# Reshaping an antibody Fv against a nuclear transport factor 2 family protein

The starting design is an antibody Fv that sits across a strand, a helix and the following loop of its target, a nuclear transport factor 2 family protein.

Target: MSDKDEISKVIQTYIDGMNFSSAEKTKEAFHPNASVVGYLHGDFLEMTLADFSGFVLSQQPSPHESSNDVTYEVIDIAIEGQTAHVKVKDVYLGITFIDTLSLIKVNDQWKIYNKLFHVQEK

Starting design: VH: QVQLVQSGAEVKKPGASVKVSCKASGYYAFLSTIHWVRQAPGQGLEWMGYINLFTDRTKYNEKFRGKATMTSDTSASTAYMELSSLRSDDTAVYYCARDKYSGTFLAYWGQGTTVTVSS VL: DIVMTQSPSTLSASVGDRVTITCKASQDISNKLAWYQQKPGKAPKLLISDATSLESGVPSRFSGSGSGTEFTLTISSLQPDDFATYFCQQEEKFIMTFGQGTKLEIK

Computed backbone of the complex, before any changes:
Amino acid sequence: MSDKDEISKVIQTYIDGMNFSSAEKTKEAFHPNASVVGYLHGDFLEMTLADFSGFVLSQQPSPHESSNDVTYEVIDIAIEGQTAHVKVKDVYLGITFIDTLSLIKVNDQWKIYNKLFHVQEK
Amino acid sequence: QVQLVQSGAEVKKPGASVKVSCKASGYYAFLSTIHWVRQAPGQGLEWMGYINLFTDRTKYNEKFRGKATMTSDTSASTAYMELSSLRSDDTAVYYCARDKYSGTFLAYWGQGTTVTVSS
Amino acid sequence: DIVMTQSPSTLSASVGDRVTITCKASQDISNKLAWYQQKPGKAPKLLISDATSLESGVPSRFSGSGSGTEFTLTISSLQPDDFATYFCQQEEKFIMTFGQGTKLEIK
């Protein structure tokens, strides 16, 4: 399986975490020391993986259960050795996010190490 | 540091209403899910429901549907619970509580608000 | 609705005793059970999560076991500070049910 295919699976797992409100899937997609950073409605957020996975889990019922599945589009992928960049546009909780994801390959596994997000205004 | 600070004790007459507040502070307080738990004198704990401060989504224990109304002020990281049409059997300590992080068990508790309903 | 039944309702014991409190669920709840300690006039304190996981700062004399429908809280050597009321609690997608409580009294 190519690095691009493996990274695409990691992105799908990330989206599935949000769609099913699964802390387990979220923790699977991210490196344990990952951070999630951005501005949400004017507030600066700097979340650990524990914080982000807890937030995802707290969304009950899940987007899937509410018939409001998370949708996404990969805008860009760049791979440089054991590092990668992915830009994703996703709709989660009625909010359009533009994610800049940094990924790292550790122990032959790709993981998201940083998520920088921007809320796209409508 | 995570803290939940509740409003003070209330004494009410039957038929009145009361609004209890719970201010969350600490790490990402405005994203919290706040649970309300009641304890009548000498009795056990009863889960009343929850409100998520970020999404305003609520879930009520059916026993308290129509009795309790949970609201929030996200900018103040504060949850509210209003009890209507008070009766003497609504006399209790009312707690707010929240989970630690991705877990679902209540690691942080407010100090409790005593509501006394008497004529 | 899931019903949580604790036994005994009251337990008398002496310092140094090994005590066991049981919690029974009306249906399979896997390991989604917590134990709390509450002293008079105070808020409950979380002791054990996910049936067996000891919370930070809780003494190692406390332990939890069980899965499915039957769960136990054990205190291996009772200390003066342990006389309190104990509650079990199940959770399903943030919906919660408490047991009725077990009061642990000094003999």

Binder residues carry H: for the heavy chain or L: for the light chain, and target residues have no prefix. Numbering is sequential along each chain. All structures and changes in binding are computed predictions, unconfirmed by measurement.

In CDR-H1, H:Tyr27, H:Tyr28 and H:Phe30 line the strand from Asp43 to Met47. H:Leu31 and H:Phe54 meet Phe55 on the helix, and H:Arg57 hydrogen-bonds to the Pro61 backbone. From CDR-L3, L:Phe94 rests against Ser58 and L:Lys93 pairs with Glu65. Each round is compared with the parent sequence, the best design up to that point.

## Round 1: L:Lys93Thr

L:Lys93 forms a salt bridge with Glu65. Is this binder improved by L:Lys93Thr?

Prediction: It appears not; binding worsens, and the parent sequence stays. The variant cannot be placed reliably, so its contacts are unknown. A short, neutral threonine presumably cannot replace the charge pair.

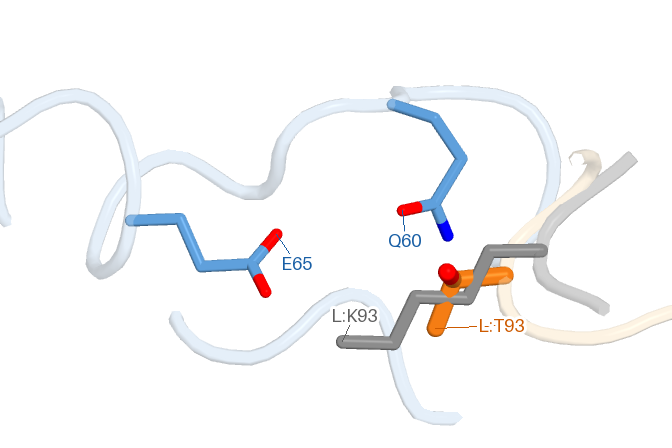
L:Lys93Thr near Gln60 and Glu65, with the old side chain gray, the new one orange and target residues blue. In every panel, a dashed line is a polar contact in that particular model; the discussion ignores those that don't recur across predictions.

## Round 2: H:Tyr27Lys and L:Phe94Leu

H:Tyr27 hydrogen-bonds to the Glu46 backbone, and L:Phe94 lies against Ser58. Is H:Tyr27Lys with L:Phe94Leu deleterious to binding?

Prediction: No; the pair is advantageous, and both are carried forward. H:Lys27 only grazes Glu46, while L:Leu94 contacts Ser58 and Gln60. H:Thr104 gains Leu57, though H:Tyr28 loses its Asp51 contact and its bond to the Met47 backbone. Leucine may fit the helix end better, but neither substitution can be credited alone.

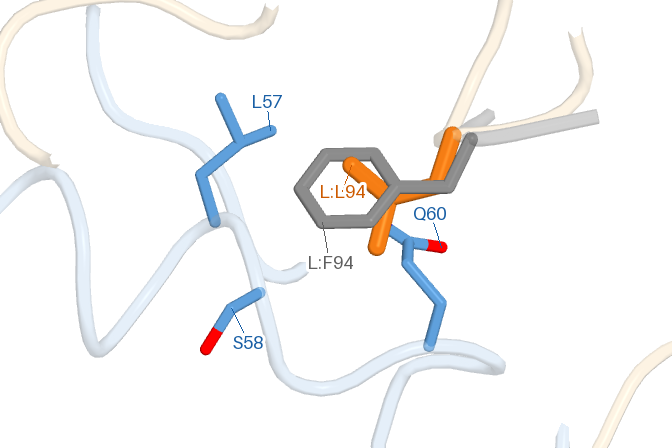
L:Phe94Leu beside Leu57, Ser58 and Gln60.

## Round 3: H:Tyr101Lys

In CDR-H3, H:Tyr101 rests on the helix at Asp51 and Gly54. What does H:Tyr101Lys do to predicted affinity?

Prediction: It lowers it, so tyrosine stays. Lysine merely skims Ala50, Gly54 and Phe55, and H:Thr104 loses Leu57. No salt bridge to Asp51 appears, suggesting that this spot rewards nonpolar packing over charge.

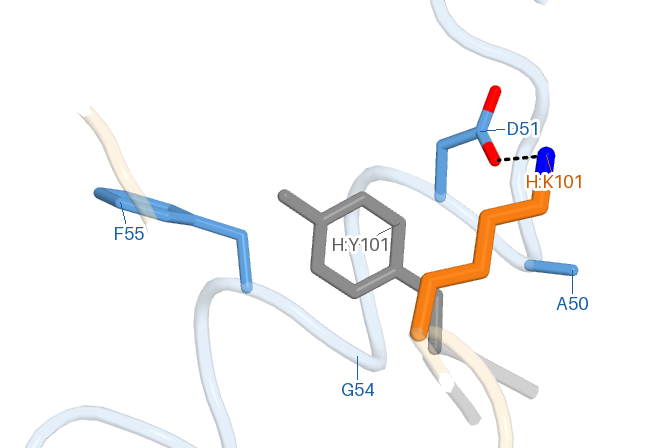
H:Tyr101Lys with Ala50, Asp51, Gly54 and Phe55.

## Round 4: H:Phe54Leu

In the parent sequence, H:Phe54 of CDR-H2 touches Leu40 and His41. Is binding enhanced by the H:Phe54Leu variant?

Prediction: Yes, enhanced, and leucine is kept. It contacts His41 and Phe55. Nearby, H:Phe30 gains His41, H:Leu31 gains Leu45, and H:Asn52 hydrogen-bonds to Gln59. A smaller hydrophobic side chain may let its neighbors settle against the target.

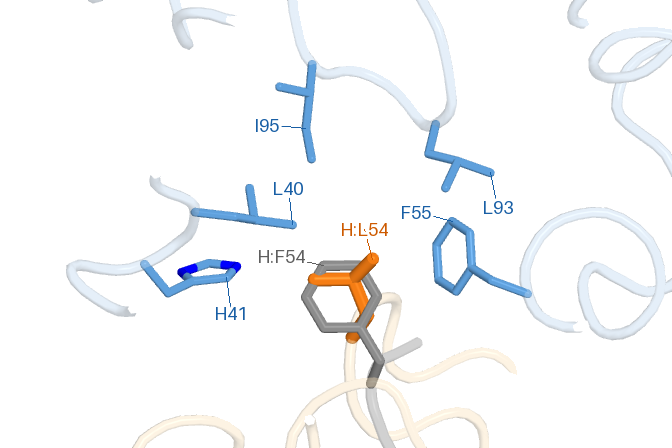
H:Phe54Leu among Leu40, His41, Phe55, Leu93 and Ile95.

## Round 5: H:Phe30Tyr and H:Thr55Tyr

H:Phe30 spans Leu40, His41, Asp43 and Leu45, while H:Thr55 touches Leu93. Would H:Phe30Tyr with H:Thr55Tyr make the binder better?

Prediction: Probably not; it looks far worse, and neither is kept. H:Tyr30 hydrogen-bonds to Asp43 but leaves its other partners, and H:Tyr55 contacts Gln59 and Leu93. H:Leu31 loses Leu45, H:Leu54 loses Phe55, and H:Arg57 loses its packing against Pro61. Added bulk may displace both loops, though either substitution could be responsible.

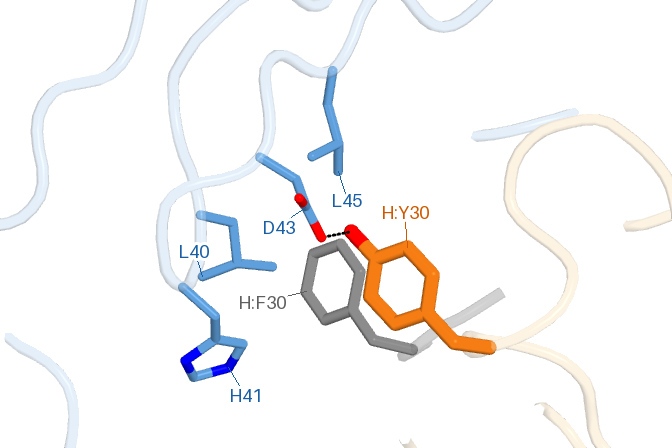
H:Phe30Tyr with Leu40, His41, Asp43 and Leu45.

## Round 6: H:Tyr28Leu

H:Tyr28 lies along Leu45, Glu46 and Met47, here hydrogen-bonding to the backbone of the latter two. Is this binder improved by H:Tyr28Leu?

Prediction: It appears not; binding worsens, and tyrosine remains. Leucine touches Leu45, Met47 and Asp51 but makes no hydrogen bonds to them. The strand's backbone seems to need a polar partner, which leucine's side chain cannot be.

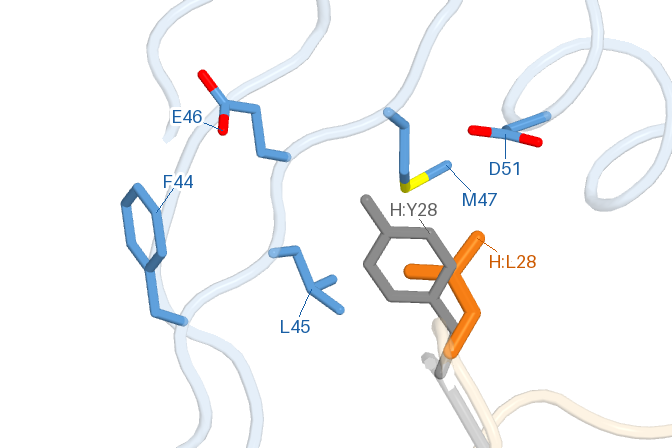
H:Tyr28Leu alongside Leu45, Glu46, Met47 and Asp51.

## Round 7: H:Phe30Lys

The H:Phe30 ring covers Leu40, His41, Asp43 and Leu45. Is H:Phe30Lys deleterious to binding?

Prediction: No; it is advantageous and joins the parent sequence. Lysine lies against Asp43 and forms a salt bridge with it, while H:Tyr28 gains packing and a hydrogen bond at Asp51. Giving the Asp43 carboxylate a partner probably outweighs the lost ring contacts.

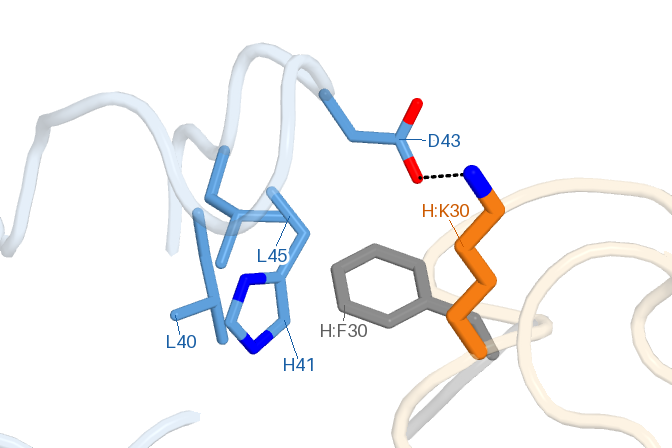
H:Phe30Lys with Leu40, His41, Asp43 and Leu45.

## Round 8: H:Lys30Thr

H:Lys30 touches Asp43 and pairs with its charge. What does H:Lys30Thr do to predicted affinity?

Prediction: Nothing meaningful; affinity holds about steady, and lysine stays. Threonine hydrogen-bonds to Asp43, and H:Leu54 gains Leu40. A positive charge therefore seems optional here if a small polar group can engage the carboxylate.

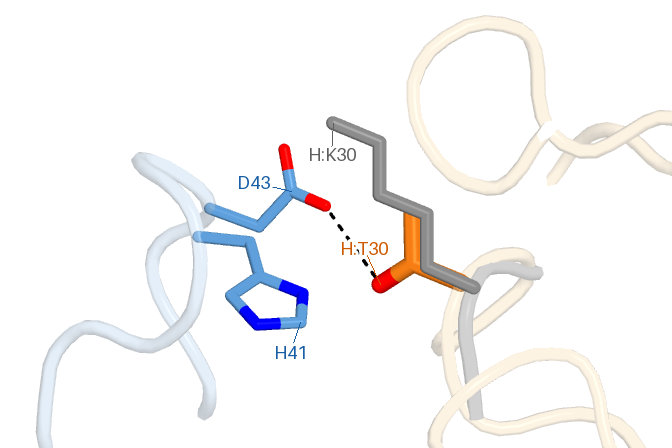
H:Lys30Thr near His41 and Asp43.

## Round 9: L:Lys93Thr

L:Lys93 now rests on Gln60 as well as bridging to Glu65. Is binding enhanced by L:Lys93Thr in this parent sequence?

Prediction: No, it is greatly diminished, and lysine is retained. Threonine has no lasting contact with the target. H:Leu31 gains Met47 and H:Leu54 gains Ile95, but these apparently cannot make up for lysine's reach and charge.

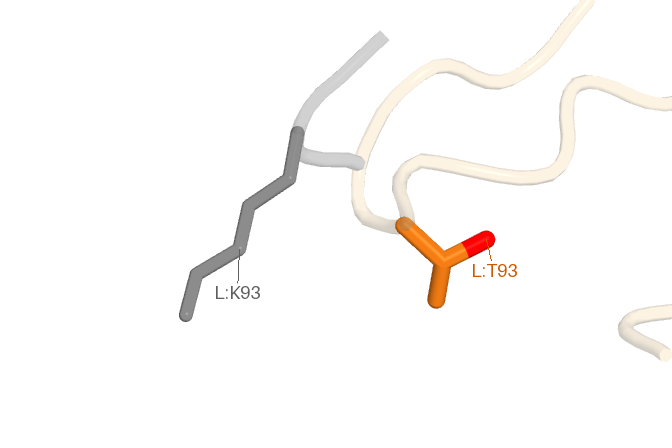
L:Lys93Thr, with the old binder laid onto the new pose and no target residue near enough to draw.

## Round 10: H:Tyr50Trp

H:Tyr50 in CDR-H2 hydrogen-bonds to the backbone of Gln60, in the target's loop. Would H:Tyr50Trp make the binder better?

Prediction: Probably not; it looks worse and is dropped. Tryptophan only brushes Gln60, and H:Asn52 loses its bond to Gln59, although H:Arg57 gains one to the Pro61 backbone. The larger ring lacks tyrosine's hydroxyl and probably fits this polar loop less well.

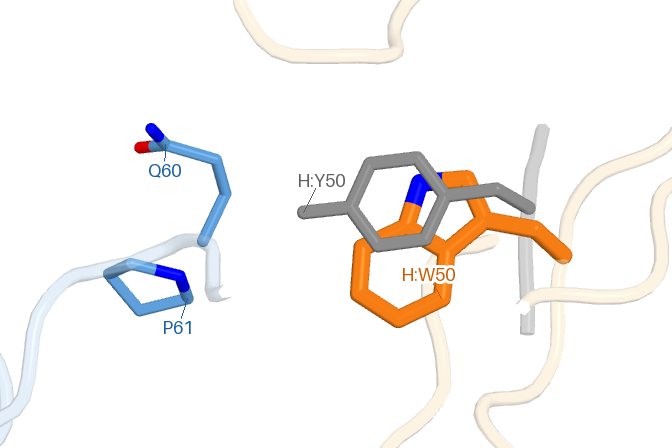
H:Tyr50Trp beside Gln60 and Pro61.

## Round 11: H:Leu54Phe

H:Leu54 sits against Phe55. Is this binder improved by H:Leu54Phe?

Prediction: It appears not; binding worsens, so leucine stays. Phenylalanine reaches Leu40, His41, Phe55, Leu93 and Ile95. However, H:Asn52 loses its Gln59 bond, H:Thr55 loses Leu93, and H:Lys30 loses its packing against Asp43. The ring seems to win contacts at its neighbors' expense, consistent with round 4.

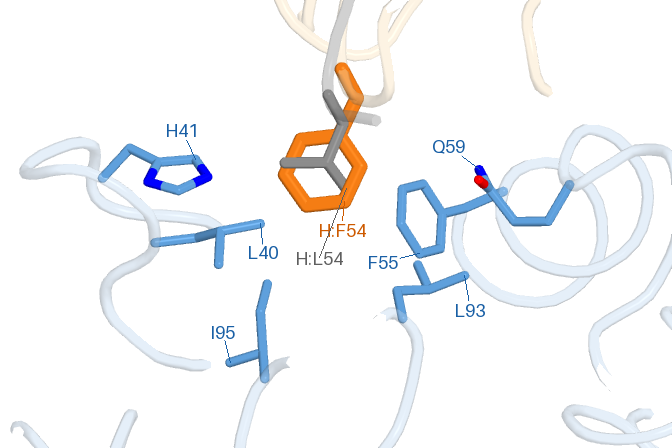
H:Leu54Phe among Leu40, His41, Phe55, Gln59, Leu93 and Ile95.

## Round 12: H:Tyr101Asn and L:Leu94Phe

H:Tyr101 covers Met47, Asp51, Gly54 and Phe55, and L:Leu94 touches Ser58 and Gln60. Is H:Tyr101Asn with L:Leu94Phe deleterious to binding?

Prediction: Yes, strongly deleterious, and the parent sequence stands. H:Asn101 scarcely reaches Gly54, whereas L:Phe94 keeps leucine's partners. H:Asn52 loses its Gln59 bond and L:Lys93 loses Gln60. Reduced packing on the helix is a plausible cause, but the two effects cannot be separated.

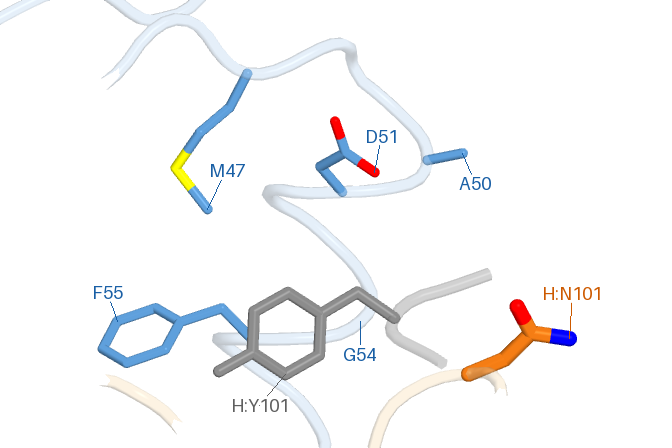
H:Tyr101Asn with Met47, Ala50, Asp51, Gly54 and Phe55.

## Round 13: H:Asn52Trp

H:Asn52 in CDR-H2 hydrogen-bonds to Gln59. What does H:Asn52Trp do to predicted affinity?

Prediction: It lowers it sharply, so asparagine remains. Tryptophan presses against Ser58 and Gln59 without the hydrogen bond. H:Leu54 trades Phe55 for Leu40 and H:Arg57 loses Pro61, while H:Lys30 gains His41 and H:Leu31 gains Met47. A bulky ring in a small polar site probably shifts the surrounding interface.

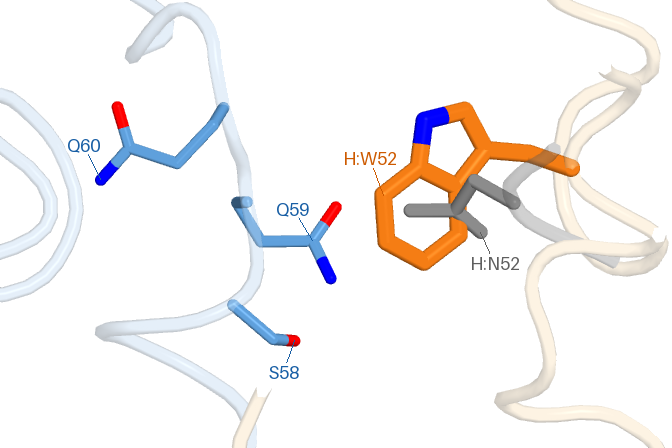
H:Asn52Trp near Ser58, Gln59 and Gln60.

## Round 14: H:Leu54Tyr and H:Tyr101Lys

H:Leu54 and H:Tyr101 both touch Phe55, and the tyrosine also meets Met47, Asp51 and Gly54. Is binding enhanced by H:Leu54Tyr with H:Tyr101Lys?

Prediction: No, it is greatly diminished, and neither is carried forward. The modelled complex is too uncertain for contacts to explain this. H:Tyr101Lys alone is unfavorable in round 3, as is a ring at H:54 in round 11, so both may contribute.

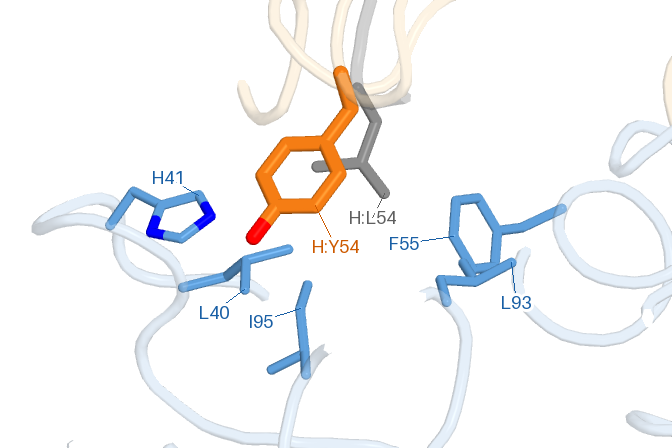
H:Leu54Tyr, with the variant laid onto the earlier design's pose, near Leu40, His41, Phe55, Leu93 and Ile95.

## Round 15: H:Tyr28Leu

H:Tyr28 now contacts Leu45, Met47 and Asp51, hydrogen-bonding to Asp51 and the Glu46 backbone. Would H:Tyr28Leu make this binder better?

Prediction: Probably not; it looks worse, and tyrosine is kept. Leucine retains packing with Met47 and Asp51 but gives up Leu45 and the hydrogen bonds. As in round 6, tyrosine's advantage seems to lie in combining packing with polar bonding.

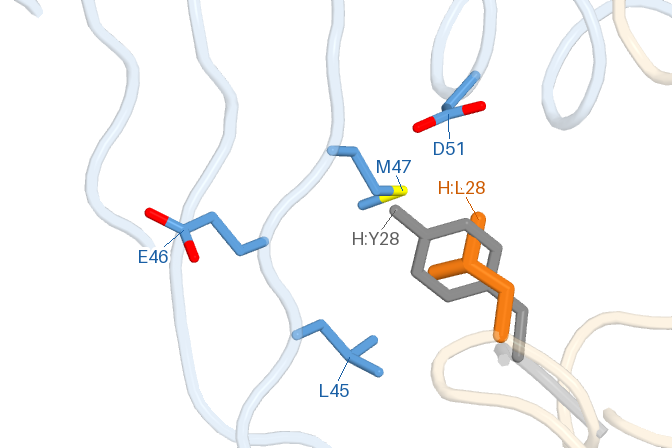
H:Tyr28Leu beside Leu45, Glu46, Met47 and Asp51.

## Round 16: H:Tyr101Ile

H:Tyr101 lies over Met47, Asp51, Gly54 and Phe55. Is this binder improved by H:Tyr101Ile?

Prediction: It appears so, and isoleucine enters the parent sequence. It nestles against Asp51 and Phe55, and H:Ser102 gains Ala50, though H:Lys30 loses its packing against Asp43. Unlike lysine or asparagine, isoleucine keeps close contact with the helix, and its compact nonpolar shape may let CDR-H3 sit closer.

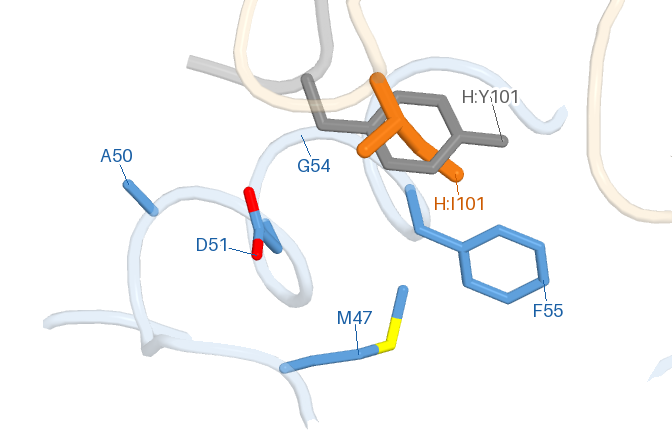
H:Tyr101Ile with Met47, Ala50, Asp51, Gly54 and Phe55.

## Round 17: H:Tyr28Leu and H:Leu54Phe

H:Tyr28 touches Leu45, Met47 and Asp51 and bonds to Asp51 and the Glu46 backbone, while H:Leu54 meets Phe55. Is H:Tyr28Leu with H:Leu54Phe deleterious to binding?

Prediction: Yes, strongly deleterious, and neither is kept. H:Leu28 contacts Met47 and Asp51 without hydrogen bonds, and H:Phe54 spreads over Leu40, His41, Phe55, Leu93 and Ile95. H:Lys27 gains a salt bridge to Asp51, but H:Leu31, H:Asn52 and H:Thr55 lose Leu45, Gln59 and Leu93, respectively. Each substitution is unfavorable alone in earlier rounds, so their costs probably accumulate.

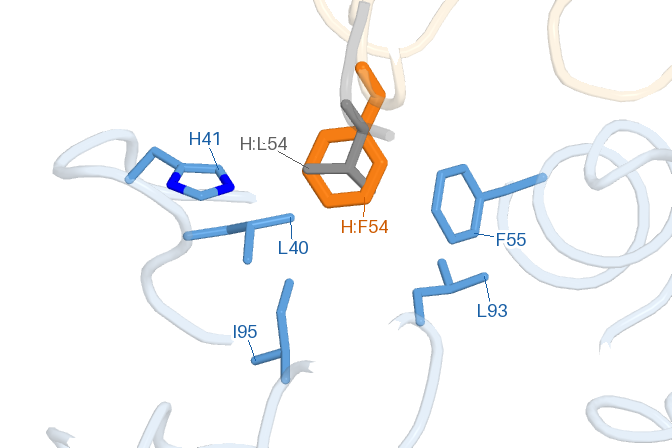
H:Leu54Phe among Leu40, His41, Phe55, Leu93 and Ile95.

## The best design and what the target wants

The best design comes from round 16: VH: QVQLVQSGAEVKKPGASVKVSCKASGKYAKLSTIHWVRQAPGQGLEWMGYINLLTDRTKYNEKFRGKATMTSDTSASTAYMELSSLRSDDTAVYYCARDKISGTFLAYWGQGTTVTVSS VL: DIVMTQSPSTLSASVGDRVTITCKASQDISNKLAWYQQKPGKAPKLLISDATSLESGVPSRFSGSGSGTEFTLTISSLQPDDFATYFCQQEEKLIMTFGQGTKLEIK

It carries H:Tyr27Lys, H:Phe30Lys, H:Phe54Leu, H:Tyr101Ile and L:Phe94Leu. It is predicted to bind far better than the starting design, with a confidently modelled interface.

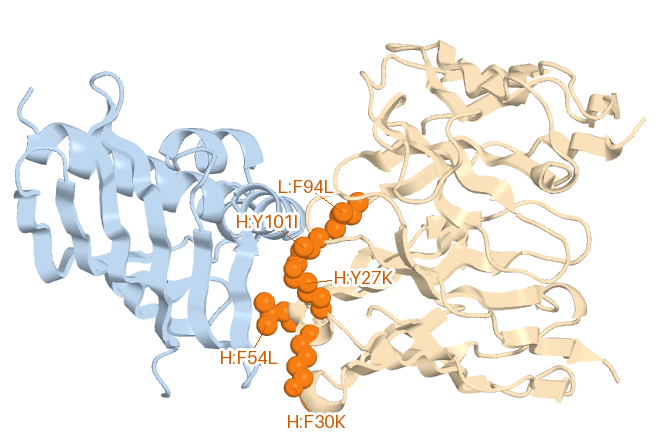
The whole final complex, with the target pale blue, the binder pale orange and side chains that differ from the start as orange spheres.

The predictions favor medium-sized aliphatic side chains around the target's Phe55, supplied by H:Leu31, H:Leu54 and H:Ile101. At H:54 and H:101, these outperform aromatic rings that touch more of the target.

Around that center, they favor well-matched polar partners: tyrosine at H:28 for the strand backbone and Asp51, tyrosine at H:50 for the Gln60 backbone, asparagine at H:52 for Gln59, and lysine at L:93 for Glu65. Near Asp43, lysine and threonine serve about equally at H:30. H:Lys27 and L:Leu94 are supported only as a pair.

The predictions argue against tryptophan at H:50 or H:52, phenylalanine at H:54, lysine at H:101, and removing the polar bonds of H:28 or L:93. A substitution is best judged by what happens to its neighbors' contacts as well as its own.